A phenylalanine on a surface loop marked the site examined here, on D,D-heptose 1,7-bisphosphate phosphatase from Myxococcota (the sequence may cover only one domain). A histidine sat next to it, with a second phenylalanine and several arginines nearby. The complex structures were predictions, and every effect on binding was judged from them by computation, without measurement.

Target sequence: MIVHVPDRSRLRAGDHPRAALFLDRDGVLMEDVHFARSADDVRVLPRTREALDAVRADFALVVVTNQSGLARGFFDEEALAAMHAKLDEACALDAFYACPHHPEGAVARWASTCACRKPEPGLLLAAAEAHDLALDRSVMIGDAPRDVEAGRRAGVRSLLLENGHSLFEALEWIR

Starting binder, a 77-residue minibinder: MEELYEAAMKFLSPEQAKVVKAYSGEIEKILEAAEEIDGDDDDIIAVIYERLKAIADSGGEPNEDVIKEAISKLKSL

Here is the predicted structure of the unmutated complex.
Amino acid sequence: MIVHVPDRSRLRAGDHPRAALFLDRDGVLMEDVHFARSADDVRVLPRTREALDAVRADFALVVVTNQSGLARGFFDEEALAAMHAKLDEACALDAFYACPHHPEGAVARWASTCACRKPEPGLLLAAAEAHDLALDRSVMIGDAPRDVEAGRRAGVRSLLLENGHSLFEALEWIR
Amino acid sequence: MEELYEAAMKFLSPEQAKVVKAYSGEIEKILEAAEEIDGDDDDIIAVIYERLKAIADSGGEPNEDVIKEAISKLKSL
Repeated sequence: MIVHVPDRSRLRAGDHPRAALFLDRDGVLMEDVHFARSADDVRVLPRTREALDAVRADFALVVVTNQSGLARGFFDEEALAAMHAKLDEACALDAFYACPHHPEGAVARWASTCACRKPEPGLLLAAAEAHDLALDRSVMIGDAPRDVEAGRRAGVRSLLLENGHSLFEALEWIR
Repeated sequence: MEELYEAAMKFLSPEQAKVVKAYSGEIEKILEAAEEIDGDDDDIIAVIYERLKAIADSGGEPNEDVIKEAISKLKSL
């Protein structure tokens, strides 16, 4: 997995183990443009910062995302870092956990099965271990069944963000 | 399906995209098969992309074996 913790991250803030909000990236924080590959593809969804600001006192904000475009050679790690830097500038997130793997990938080092490609729970479990997060007080929000299943396998309550519903609306439900 | 096709087209060069647009009949068969698959969008897009690229690199319509392989791959997702 590829991990990025921003310099201004608040992962160490407050009492531990800390509750986390695990967030899918595409279709939850930003437009899903299918294999986003540069910072120019990062288009933050409306009211996303407002929604996150309302809950950041209560949760560590951890992105958990499948990025098989790395395995397929559609973009590289430098491009991924640039995308996440732009997303962090807009959203003020605490950590990014990305799975670069796909068994049918063209890039040899990422062309494998793994424990981190959702619905596998590895991204959530790794973040919780690294940052002393309380999974039983955490929530996973994603827009696909694989996100809900990854949360379930990690012992994390999960919410499916359905068509027509915003992250802002979803976060009101967990407060 | 139009969204997933457009996503796959983004990874072709302008030259490849021009060739692909000239061969609508084979593309339609691939897209029709993809519409019936209840799978991961990224995996579907990747299969579509690989087939569009094969059409572009051949300079023309692929043979029936390439189309059958694409449809079989989509159905296995």

In the starting model, binder helices 1 and 4 met the target's H34, F35 and F74. Binder D40 and D43 faced the target's R72, R117 and R146, while K73 in helix 5 paired with target E104. Each trial was made on the best design so far, called the working design, and compared with it.

## Trial 1: E3D+D43Q

E3D+D43Q underperformed the starting design in silico. Binder E3, in helix 1, had hydrogen-bonded to target H34 and rested against it, but the shorter aspartate held no lasting contact. D43, in helix 4, had formed salt bridges with target R72 and R117 and a hydrogen bond with H102, whereas neutral glutamine only grazed R117.

Elsewhere, binder A7 lost touch with H34, and binder D42 gained a hydrogen bond to that histidine while coming close to the like charge of target D32. Lost reach and lost charge were both plausible causes. Neither mutation was kept.

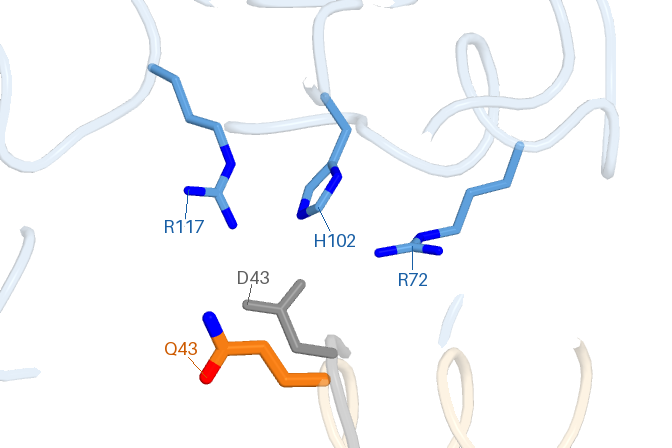
D43Q near target R72, H102 and R117, with the old side chain in gray, the new one in orange and target residues in blue. Throughout, dashed lines are the polar contacts of just the one model drawn; only those that persist from model to model count as bonds in the text.

## Trial 2: F11E+D40E+D42L

F11E+D40E+D42L was strongly disfavored by the calculation. Binder F11, in helix 1, had lain against target F35, R37 and F74. The loop residue D40 had paired with target R117 and R146, and D42 in helix 4 had touched F35.

The variant could not be placed reliably on the target, so its new contacts were unknown. A carboxylate between aromatic rings would be costly to bury, but the longer acid at 40 or the leucine at 42 could also have contributed. All three were dropped.

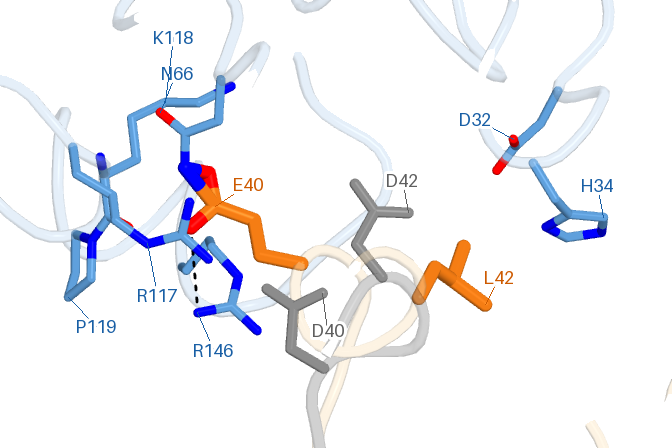
D40E and D42L with target D32, H34, N66, R117, K118, P119 and R146.

## Trial 3: F11Y

F11Y gave a predicted loss. Tyrosine retained the ring that had met target F35, R37 and F74 and added only a hydroxyl, yet the modelled binding mode became uncertain. The patch may have lacked room for that group, or a partner to replace the water it would shed. F11 stayed.

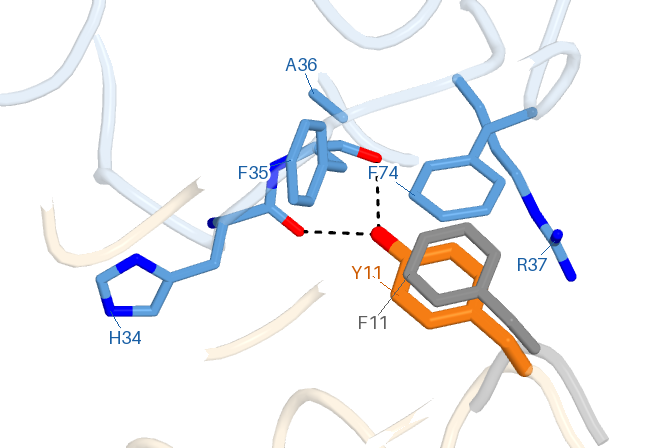
F11Y beside target H34, F35, A36, R37 and F74.

## Trial 4: D40Q+I45Y+Y49K

D40Q+I45Y+Y49K was predicted to be severely damaging. D40Q removed the charge facing target R117 and R146. In helix 4, I45Y put a large ring where isoleucine had fitted against target H34 and F35, and Y49K replaced the ring resting on target F74 with a flexible cation.

No trustworthy complex emerged. Lost charge pairing, crowding and lost aromatic contact were all possible and could not be separated. The starting sequence remained the working design.

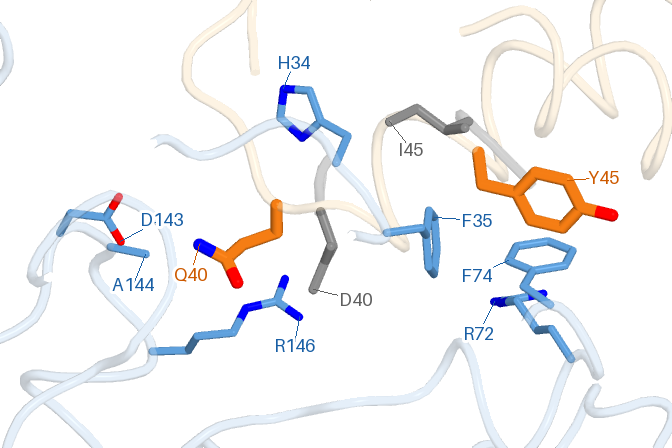
I45Y and D40Q with target H34, F35, R72, F74, D143, A144 and R146.

## Trial 5: F11K

The calculation disfavored F11K. The prediction did not settle on a dependable arrangement, leaving the lysine's contacts unknown. Its positive charge probably made a poor substitute for phenylalanine in a spot bounded by the target's nonpolar F35 and F74 and positive R37. The mutation was discarded.

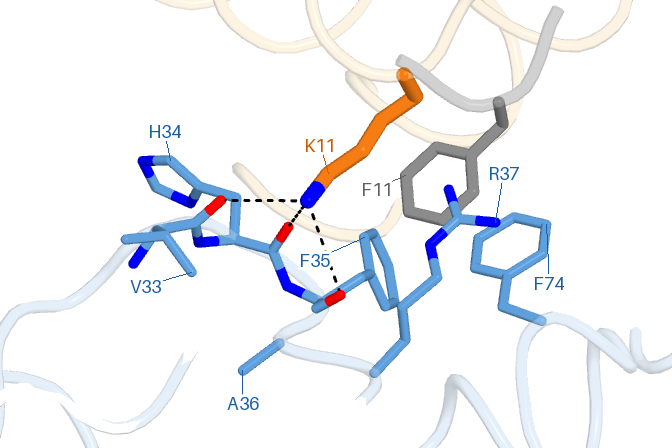
F11K among target V33, H34, F35, A36, R37 and F74.

## Trial 6: F11L

F11L outperformed the working design in silico. Leucine kept the contacts with target F35 and F74, though in this model it no longer reached R37. Neighboring binder K10 also lost its hydrogen bond to the backbone of target V33.

The contacts alone therefore did not explain the improvement. Taken with the tyrosine and lysine results, it suggested that the position suited a fully nonpolar side chain, and that a branched one fitted more easily than a ring. F11L was carried forward.

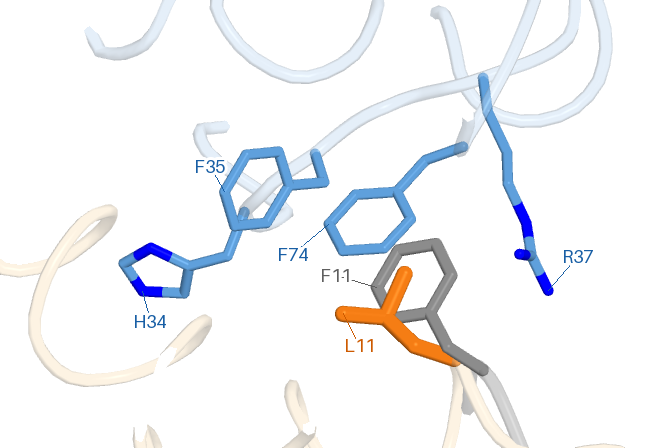
F11L against target H34, F35, R37 and F74.

## Trial 7: L11A+D43N+K73R

L11A+D43N+K73R produced a large predicted loss. Alanine removed most of the side chain that had met target F35 and F74. Asparagine kept the size of D43 without the charge that had paired with target R72 and R117, while arginine preserved the positive charge facing target E104.

The binder's placement was too uncertain to read new contacts. The first two mutations were the likelier causes on chemical grounds, but none was tested alone, and none was retained.

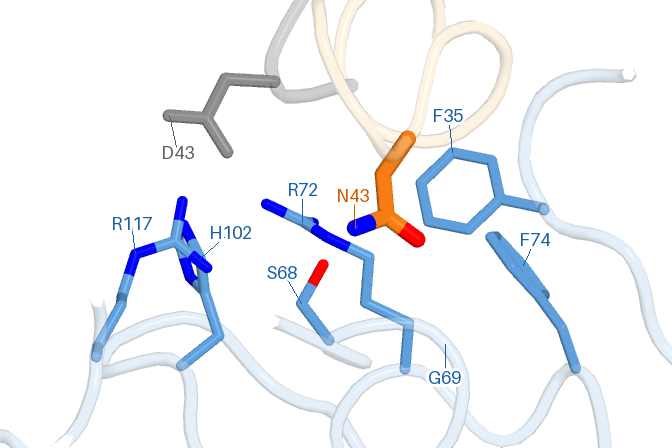
D43N, with the variant laid onto the earlier design's pose, near target F35, S68, G69, R72, F74, H102 and R117.

## Trial 8: G39A

G39A was predicted to be advantageous. This binder loop position, just before D40, made no persistent contact with the target as either glycine or alanine. Alanine restricts the backbone more than glycine does and may have steadied the acidic stretch that followed, although the contacts gave no evidence for this. A39 joined the working design.

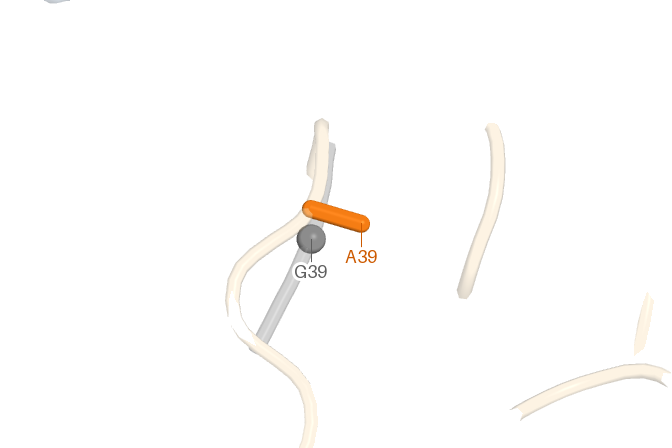
G39A, with no target residue close enough to be drawn.

## Trial 9: L4Y+K10R+E36K

L4Y+K10R+E36K was favored by the calculation. In helix 1, Y4 only brushed target H34, as leucine had. R10 kept the hydrogen bond from its own backbone to target R37 and restored the one to the backbone of target V33. Position 36, in helix 3, stayed clear of the target despite its charge reversal.

Arginine's long side chain is well suited to donating hydrogen bonds to a backbone carbonyl, so the restored bond was a possible explanation. No mutation could be credited separately, and all three were carried forward.

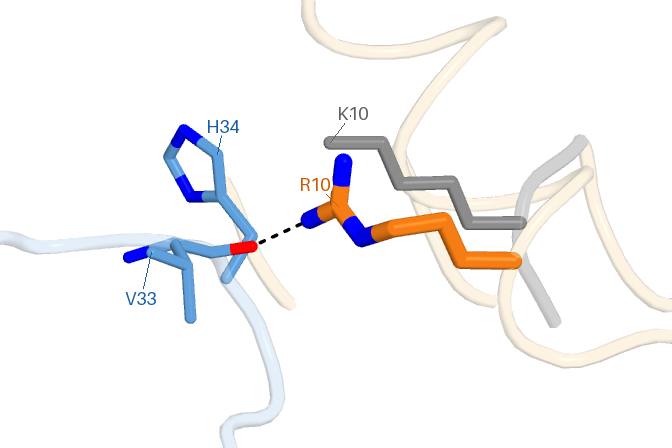
K10R beside target V33 and H34.

## Trial 10: D42N+K73M

D42N+K73M was predicted to be tolerated, with essentially no change. N42 lay against target F35 just as aspartate had, while M73 gave up the salt bridge to target E104. Unless opposing effects cancelled, neither charge contributed much, as might be expected for a ring contact and for an ion pair that was probably exposed to water. The working design kept D42 and K73.

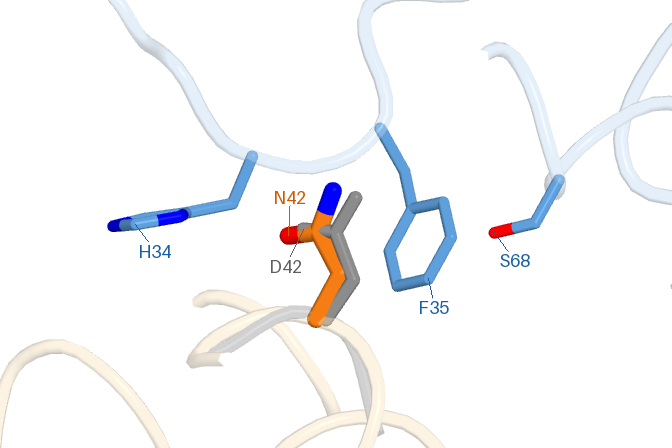
D42N with target H34, F35 and S68.

## Trial 11: L11F

The reversion L11F underperformed in silico. In the working design, leucine by then reached target R37 as well as F35 and F74, and phenylalanine touched the same residues. The difference presumably lay in how well each shape fitted among them. The result agreed with trial 6 in a changed sequence background, and L11 stayed.

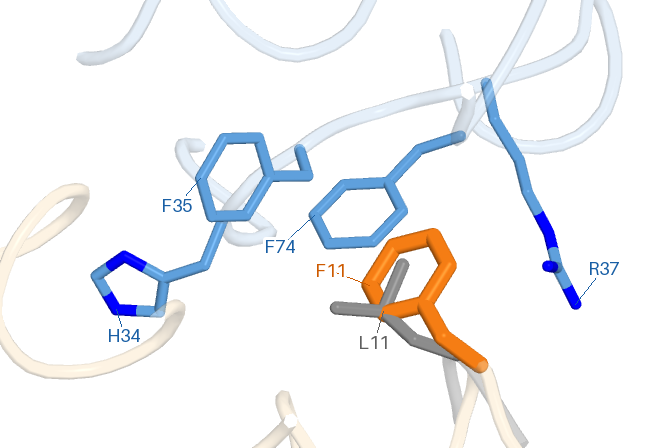
L11F next to target H34, F35, R37 and F74.

## Trial 12: S76A

S76A was neutral in the calculation. The position lay at the end of binder helix 5, and neither side chain engaged the target. Alanine generally favors helices more than serine does, but that probably mattered little so close to the terminus. The mutation was not adopted.

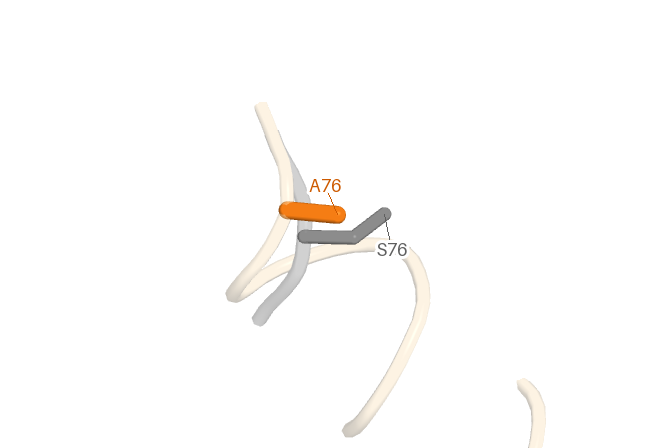
S76A, with no target residue near enough to appear.

## Trial 13: I45V+R51G

I45V+R51G brought a predicted gain. Valine, one carbon smaller than isoleucine, remained against target H34 and F35. Position 51, also in helix 4, had no stable target contact before or after.

New contacts appeared around them: binder Y4 and D41 settled against H34, and binder A46 reached F35. The smaller side chain at 45 may have let the target loop sit closer, though an indirect effect of the glycine could not be excluded. Both mutations entered the working design.

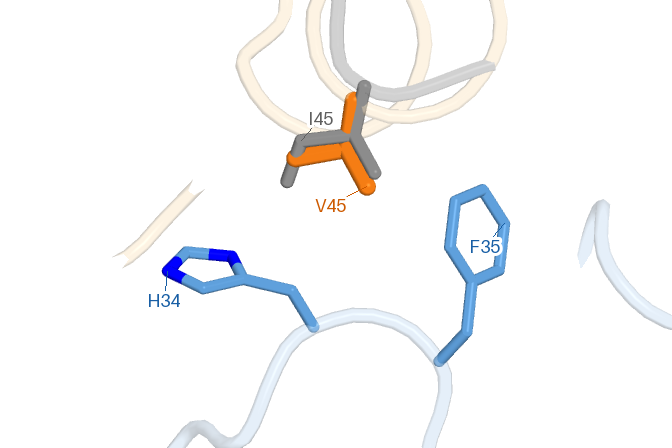
I45V against target H34 and F35.

## Trial 14: D40S

D40S was predicted to be damaging. The aspartate had formed salt bridges with target R117 and R146, and the short, uncharged serine made only glancing contact with them. As a single mutation, this was the most direct evidence that the arginine pair favored a negative charge on the binder loop. D40 was retained.

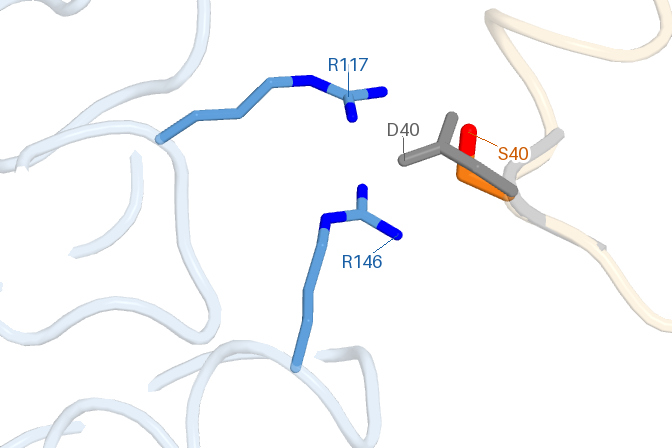
D40S facing target R117 and R146.

## Trial 15: R10K+L11F+I37V

R10K+L11F+I37V was disfavored by the calculation. K10 made the same hydrogen bonds to target V33 and R37 as arginine had, so those bonds did not require arginine. F11 met the same target F35, R37 and F74 as leucine, and binder loop position 37 stayed off the target as either isoleucine or valine.

The contacts did not account for the loss. L11F had been unfavorable alone and was the leading suspect, but the other mutations were not isolated. The working design was left unchanged.

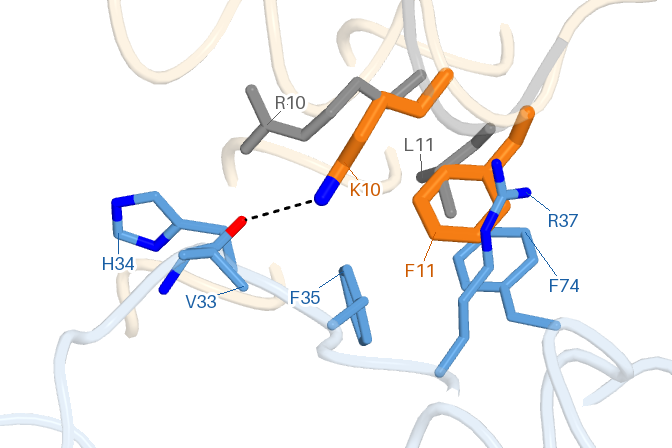
L11F and R10K with target V33, H34, F35, R37 and F74.

## The resulting design

The best design overall came from trial 13 and carried L4Y+K10R+F11L+E36K+G39A+I45V+R51G. It far outperformed the start in silico, and its interface was predicted with confidence.

Final sequence: MEEYYEAAMRLLSPEQAKVVKAYSGEIEKILEAAEKIDADDDDIVAVIYEGLKAIADSGGEPNEDVIKEAISKLKSL

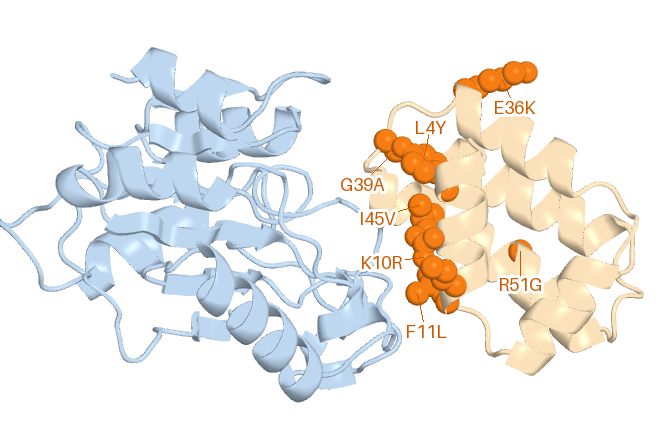
The whole final complex, with the target in pale blue, the binder in pale orange and the side chains that differ from the start as orange spheres.

## What the predictions favored

The predictions favored a close, largely nonpolar fit around target H34, F35 and F74. Binder position 11 gave the clearest result: leucine was preferred to phenylalanine, which was preferred to tyrosine or lysine. Valine at 45 and alanine at 46 met F35, Y49 covered F74, and E3, Y4 and A7 lined H34, while position 10 hydrogen-bonded to target V33 and R37. The value of these other positions was not tested singly.

The target's R72, R117 and R146 were best met by aspartates at binder 40 and 43. The evidence was direct for D40, whereas D43 was neutralized only in combinations, both unfavorable. Alanine was favored over glycine at 39 without touching the target, and the charges at 42 and 73 appeared dispensable.

The changes to avoid were polar or charged groups at 11 and removal of the charge at 40. With less certainty, the predictions also argued against alanine at 11, a neutral residue at 43, a bulky ring at 45 and lysine at 49.